The target is thymidylate synthase from Methanocaldococcus jannaschii: MVLNINSFYKNCRGEFMRAVFIYHKNNQRMEKFYKNLLNEPDFCRICDDCYNCRGNWTFKNNVKNIVIEEVYEEFVDNPYDYLPELPEGDICIAQLHEDLLYELPLLLKEKGYKALIVPSETPHDLSLALRRDLKRVCSNYNIEFENPKPFCSLEKKEGNEYINKFIDYFKIGKPELEIEVENGLIKDVKVKISAPCGETYYIAKRLKGKAIDDLKEEIANAHHNYPCLASMEMDKELGDTILHKAGYIAFEVVEKALKK

The starting binder is a nanobody, numbered sequentially along its chain: EVKLVESGGGLVQPGGSLRLSCAASGFKFDKYAMGWYRQTPGKQRDLVASITRGGYTEYGDSVKGRFTISRDNTKNTVYLQMNSLKPEDTAVYYCAANRHMFPEGFDYWGQGTQVTVSS

Modelled complex:
């Protein structure tokens, strides 16, 4: 049976979600998260003998990006010198200069957005003061707010109706795998939810055919070979680097899938 | 030159009240989180209360319900209203400004003002 092309852009319940990524020029991490959802053929170029481990899908009609000029000054007196009028959308994924982020929830409210996700991929991406202020202001506007550190730590949470739908619709967040094992060897790995950087597809490829008795080195090697752009700087809140946190998440996800 | 000048400290009996003020100058006050910290001899400075530039407040466990932090951006001033004072509240109280609250240190500190709660 040939599926209708027009139905490709909706889930099986007819839901349609619009996500807007807003970030500064040269923010390679945010650019990668946006491009992951496009799934263009040149997105992942790790393997010499690459075969389409990601599959054929795209959210190009569901996502938009807004690229803001870099801010070189410490303070921005008029955020609207940088911030444009926002398009229609349901969820915003943002990483911006602090003075711009302080204004963003008002713009989101005025356009009827339901959620804001601000990923932290470096220790400097969001201050504790701003996180607390954003959470409070978003709550007052009935906008769901999350600051995952890293983005691949984002998971469903009671009370986060629209962020939970985001995870389900785009299949990104804290990874979720199904692993088929036969005779102590990994036969197949199905990616249910990928890390927002797309790493989880590469890990799934690397695990196929491996023995289940010790995968730690294989997962660590895959994580280090994949261009996960999370920071190697020590994060005082985590007591570790954000890159290491992402690696522990990858290991945890595989272990959880093996226990099923 | 950045200045944080505390006032309002002094001697008070248990159960009494004091209002501390911190006048700030030399930086963009409305862009900073402000806080009150206290220190007894031989101990590290402890958070008493903090207020973000957006108005979110946080209190140390031992002062919740008794102390209130507030700010007036038009006067570049942060306040600490201290009610139901106890002898254990005796300390030097410091005003601090921080662009980024925890886990970082503070960008600016005042000289401190002594509060003594004694009968």
């Amino acid at each position: 049976m040939v599926l209708n092309i027009n139905s490709f852009y909706k889930n099986c319940r007819g839901e349609f979600m619009r996500a807007v990524f807003i970030y500064h020029k040269n923010n390679q991490r945010m650019e990668k998260f946006y491009k992951n959802l496009l799934n263009e053929p040149d997105f992942c170029r790790i393997c010499d003998d690459c075969y389409n481990c990601r599959g054929n899908w795209t959210f190009k009609n569901n996502v938009k990006n807004i690229v803001i000029e870099e801010v070189y000054e410490e303070f921005v007196d008029n955020p609207y010198d940088y911030l444009p009028e926002l398009p229609e959308g349901d969820i915003c994924i943002a990483q911006l200069h602090e003075d711009l982020l302080y204004e963003l929830p008002l713009l989101l409210k005025e356009k009827g957005y339901k959620a804001l996700i601000v990923p932290s991929e470096t220790p400097h991406d969001l201050s504790l003061a701003l996180r607390r202020d954003l959470k409070r202001v978003c709550s007052n506007y009935n906008i769901e707010f999350e600051n995952p550190k890293p983005f691949c730590s984002l998971e469903k949470k009671e009370g986060n109706e629209y962020i939970n739908k985001f995870i389900d619709y785009f299949k990104i967040g804290k990874p979720e795998l199904e692993i088929e094992v036969e005779n102590g060897l990994i036969k197949d790995v199905k990616v249910k939810i990928s890390a927002p950087c797309g790493e989880t597809y590469y890990i799934a490829k690397r695990l196929k055919g491996k023995a289940i008795d010790d995968l730690k080195e294989e997962i660590a090697n895959a994580h280090h070979n994949y261009p996960c752009l999370a920071s190697m700087e020590m994060d005082k809140e985590l007591g570790d680097t954000i890159l290491h946190k992402a690696g522990y998440i990858a290991f945890e996800v595989v272990e959880k899938a093996l226990k099923k | 030159e950045v200045k944080l000048v505390e006032s309002g400290g002094g001697l008070v009996q248990p159960g009494g009240s004091l209002r501390l003020s911190c006048a700030a100058s030399g930086f963009k006050f409305d862009k900073y989180a402000m806080g009150w910290y206290r220190q007894t001899p031989g101990k590290q400075r402890d958070l008493v209360a903090s207020i973000t530039r957006g108005g979110y407040t946080e209190y140390g466990d031992s002062v919740k319900g008794r102390f209130t932090i507030s700010r007036d951006n038009t006067k570049n001033t942060v306040y600490l209203q201290m009610n139901s004072l106890k002898p254990e509240d005796t300390a030097v109280y410091y005003c601090a400004a921080n662009r980024h609250m925890f886990p970082e240190g503070f960008d600016y500190w005042g000289q401190g003002t002594q509060v003594t709660v004694s009968s």

Every structure and every effect on binding described here comes from computation, not from an experiment.

We begin with K31V, in the binder's CDR1, where Lys31 rests against the target's Phe75 and forms a salt bridge with its Asp99. Predicted binding deteriorates after this substitution. The mutant cannot be placed reliably on the target, so we have no new contacts to inspect, but a short, uncharged valine could not keep that salt bridge. The starting design remains the current lead.

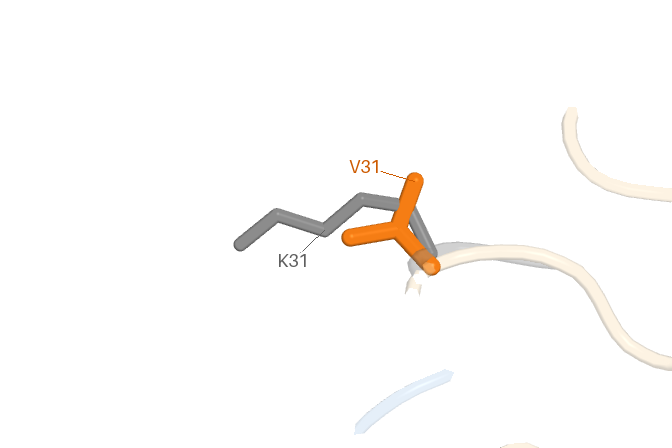
K31V, with the old binder laid onto the new pose, the old side chain gray and the new one orange; target residues, otherwise blue, are too distant to appear. The close-ups each come from a single predicted structure, whose polar contacts are dashed; the text goes by what most predictions agree on, which may be fewer bonds.

K31Q replaces the same lysine, beside the target's Phe75 and Asp99, with a neutral amide. The resulting complex is likely looser than with the current lead. Again no dependable pose emerges. Since glutamine is polar and fairly long, the missing property is probably the positive charge.

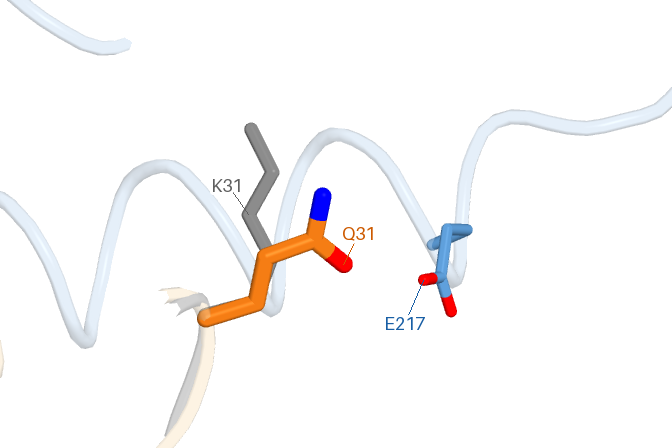
K31Q, with the old binder laid onto the new pose and target Glu217 drawn.

Now consider R53I, in CDR2. The binder's Arg53 pairs with the target's Asp99 and lies against its Tyr102. This substitution is expected to weaken the complex. The binding position becomes uncertain, which suggests that a hydrophobic side chain cannot stand in for the arginine.

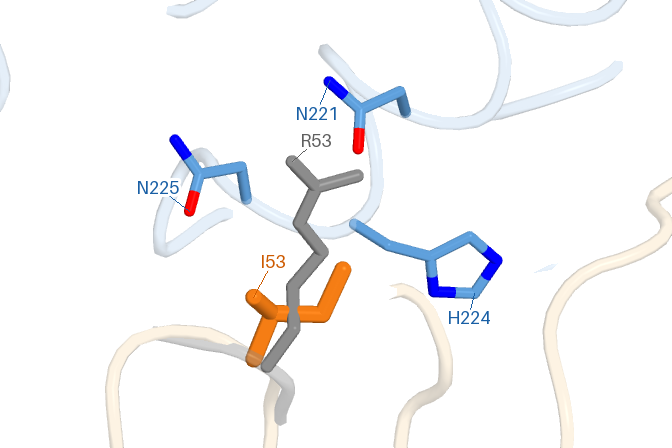
R53I, with the old binder superimposed on the new pose, near target Asn221, His224 and Asn225.

Back in CDR1, K31R exchanges the lysine that contacts the target's Phe75 and Asp99 for arginine. Predicted binding improves. Arg31 keeps those contacts, and adds a salt bridge to the target's Asp77 and a hydrogen bond to the backbone of its Val76. The broad guanidinium group seems able to span this acidic patch in a way that lysine, glutamine and valine cannot. We carry K31R forward in the current lead.

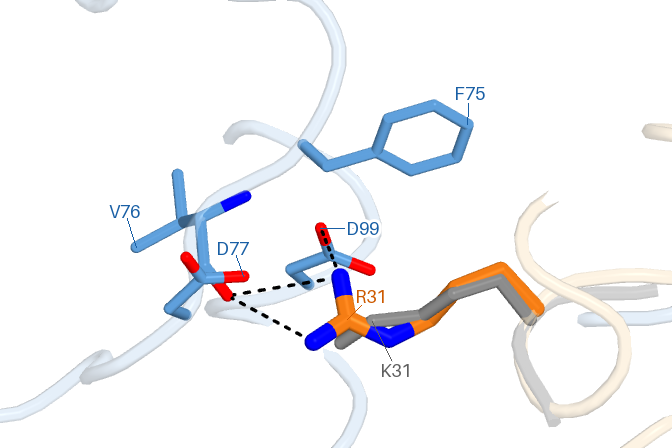
K31R with target Phe75, Val76, Asp77 and Asp99.

On this background we revisit R53I, again removing the arginine that meets the target's Asp99 and Tyr102. The complex is likely far looser than with the current lead, and the model finds no convincing arrangement for it. Apparently Arg31 cannot cover for Arg53, although both reach the same aspartate.

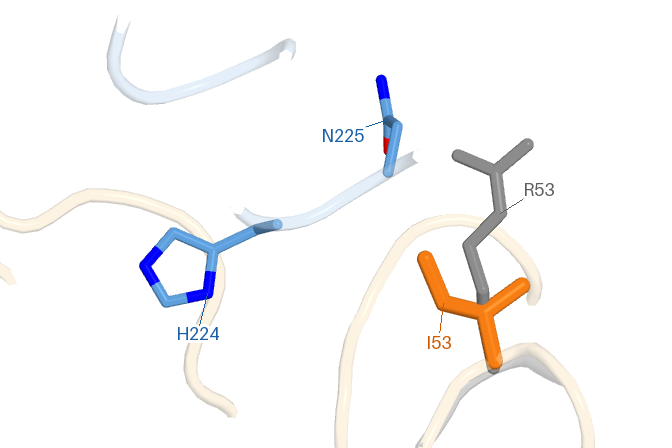
R53I, with the old binder laid onto the new pose, beside target His224 and Asn225.

S50N changes Ser50, a CDR2 residue with no consistent contact with the target. It is expected to leave the strength of the complex about unchanged. Asn50 finds no lasting partner either. Elsewhere, the binder's Arg99 gains a salt bridge to the target's Asp99, and Pro103 meets the target's Leu128, without evident benefit. The current lead keeps its serine.

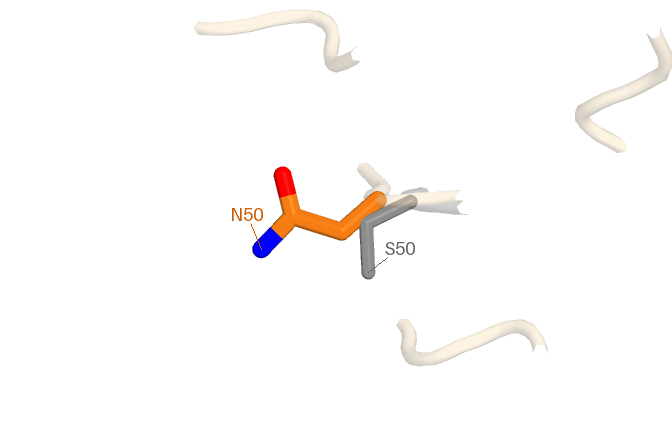
S50N, with no target residue near enough to draw.

Further along CDR2, Y56K replaces a tyrosine that leans on the target's Arg132. Computed binding deteriorates sharply, and no trustworthy pose remains. A plausible reading is that lysine gives up the ring's packing surface while bringing a positive charge toward a positive residue.

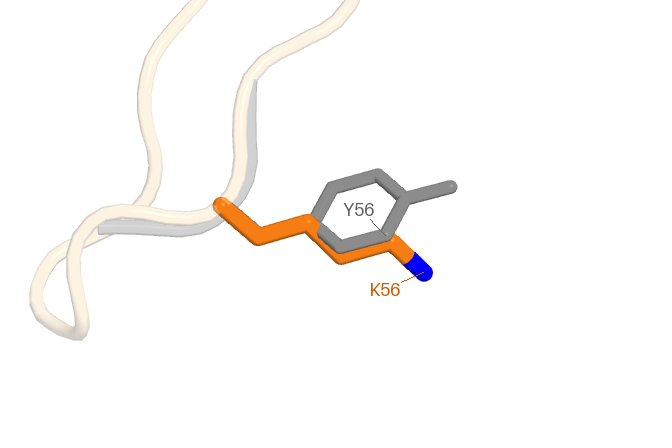
Y56K, with the old binder overlaid on the new pose and no target residue within drawing range.

R53Q puts glutamine in place of the binder arginine that engages the target's Asp99 and Tyr102. This complex is likely much looser than with the current lead. Its geometry is unresolved, but hydrogen bonding without a charge appears to serve no better here than isoleucine does.

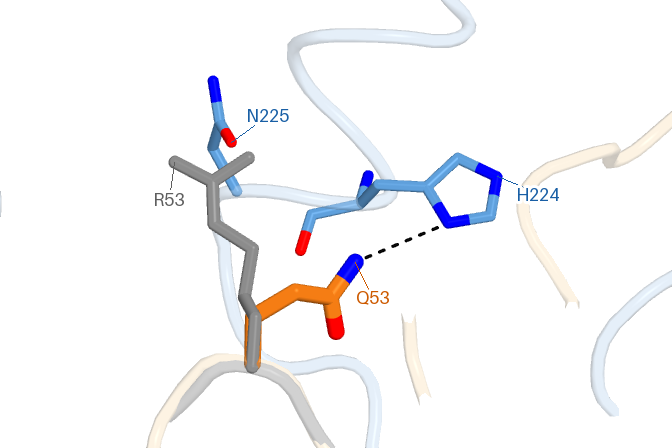
R53Q, with the old binder laid onto the new pose and target His224 and Asn225 shown.

With S50D we return to the binder's unengaged Ser50 and make it acidic. The substitution is expected to strengthen the complex greatly. Asp50 forms a salt bridge with the target's Arg132, and the surrounding loop adjusts: Thr52 now packs against that arginine, while Tyr56 makes a backbone hydrogen bond to it and contacts the target's Asp133. The binder's Gly54 gives up its backbone hydrogen bond to the target's Arg136. Asparagine is nearly the same size as aspartate and brings no predicted gain, so the negative charge is the likely cause. S50D joins K31R in the current lead.

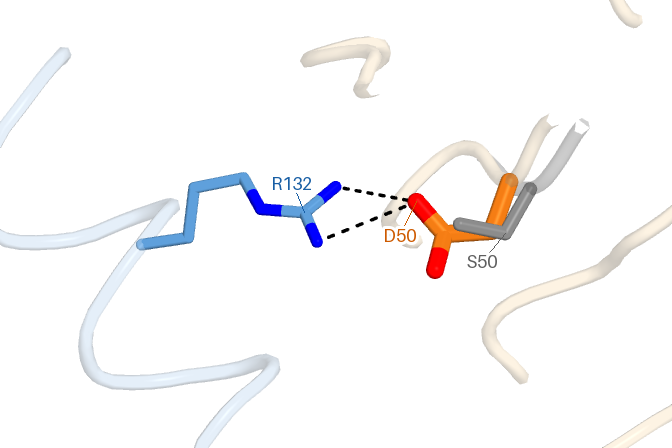
S50D with target Arg132.

R53K swaps one positive side chain for another where the binder meets the target's Asp99 and Tyr102. Modelled binding deteriorates severely. Yet Lys53 retains both the salt bridge and the packing, so the local contacts do not explain the drop. Further away, CDR3 gains contacts, while the binder's Arg31, Tyr32 and Thr52 lose theirs with the target's Val76, Phe75 and Ala129, respectively. Perhaps arginine's shape helps seat the neighbouring loops. We keep Arg53.

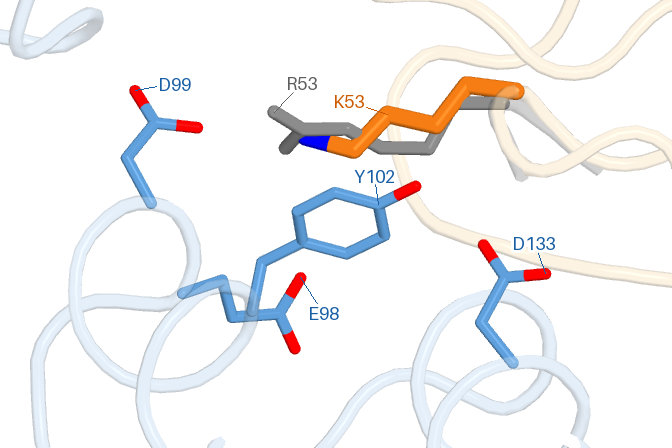
R53K with target Glu98, Asp99, Tyr102 and Asp133.

Turning to CDR3, F102W enlarges the binder's Phe102, which sits against the target's Ser127. The complex is likely tighter than with the current lead. Trp102 still touches Ser127 and also reaches the target's His124 and Leu128, presumably because the indole covers more surface than a phenyl ring. F102W is carried forward as well.

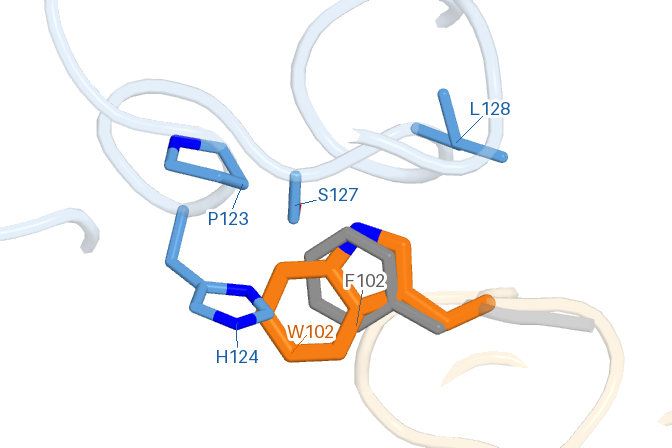
F102W with target Pro123, His124, Ser127 and Leu128.

A33S adds a hydroxyl to Ala33 in CDR1, which only grazes the target's Ala129. We expect binding to be essentially unchanged. Ser33 makes the same glancing contact, and the binder's Trp102 picks up the target's Leu126. The hydroxyl seems tolerated but has little to do, so alanine stays.

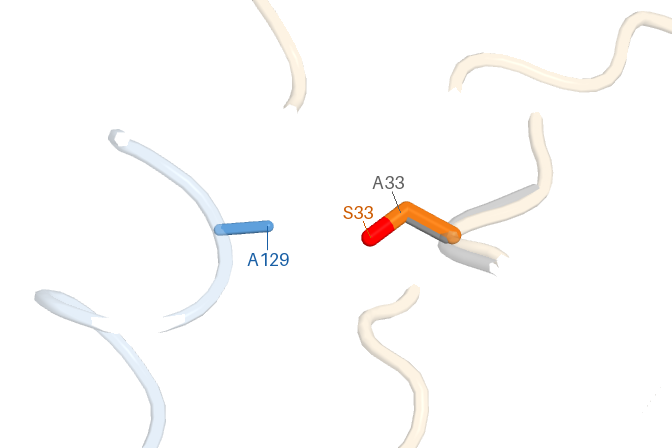
A33S with target Ala129.

Y56R alters a tyrosine that by now is deeply involved. In the current lead, Tyr56 lies against the target's Arg132, Asp133, Arg136 and Val137, with a hydrogen bond to Asn140 and a backbone hydrogen bond to Arg132. Predicted binding falls steeply. Arg56 keeps the backbone bond and still touches Arg136, but that puts like charges together. Amid other gains and losses, the binder's His100 loses its backbone pairing with the target's Leu128 and Ala129. As with lysine, repulsion and the missing ring probably both contribute.

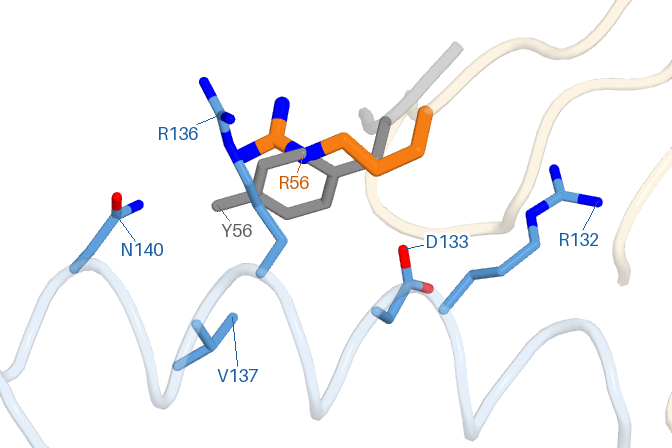
Y56R with target Arg132, Asp133, Arg136, Val137 and Asn140.

R53L offers leucine where the binder's Arg53 contacts the target's Asp99 and Tyr102. The complex is likely far looser than with the current lead. Leu53 has no salt bridge and merely brushes the target's Tyr102 and Asp133. Contacts shift elsewhere too, with the binder's Arg99 trading the target's Glu74 for Asp99. Taken together, the mutants at position 53 suggest that it needs both the charge and the shape of arginine.

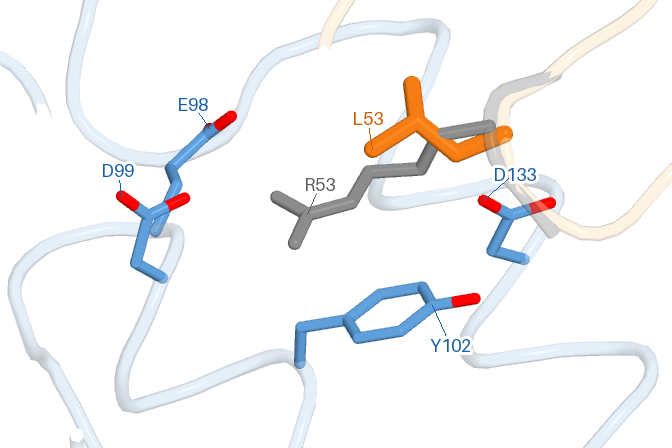
R53L with target Glu98, Asp99, Tyr102 and Asp133.

The best design overall carries K31R/S50D/F102W and is predicted to bind far better than the start, with a confidently modelled interface. Its sequence is: EVKLVESGGGLVQPGGSLRLSCAASGFKFDRYAMGWYRQTPGKQRDLVADITRGGYTEYGDSVKGRFTISRDNTKNTVYLQMNSLKPEDTAVYYCAANRHMWPEGFDYWGQGTQVTVSS

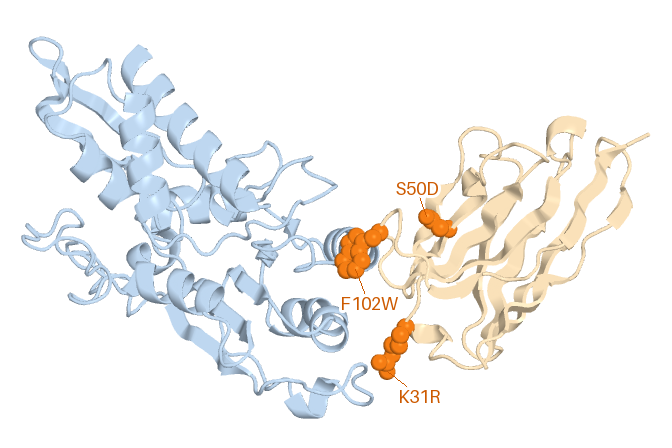
The whole final complex, with the target pale blue, the binder pale orange and the side chains changed by K31R/S50D/F102W as orange spheres.

So what does this target want from a binder? Facing its acidic residues around Phe75 and Asp99, the predictions favor positive side chains, specifically arginine at binder positions 31 and 53, with Lys28 and Arg99 supplying further modelled salt bridges. Facing the target's Arg132, they favor the opposite charge: aspartate at binder position 50, alongside Glu58, with tyrosine at 56 lying along the target's helix. In CDR3 they favor the large ring of tryptophan at 102, close to where the binder's His100 pairs with the target's backbone. They argue against neutral residues at 31 or 53, against even lysine at 53, and against a positive charge at 56.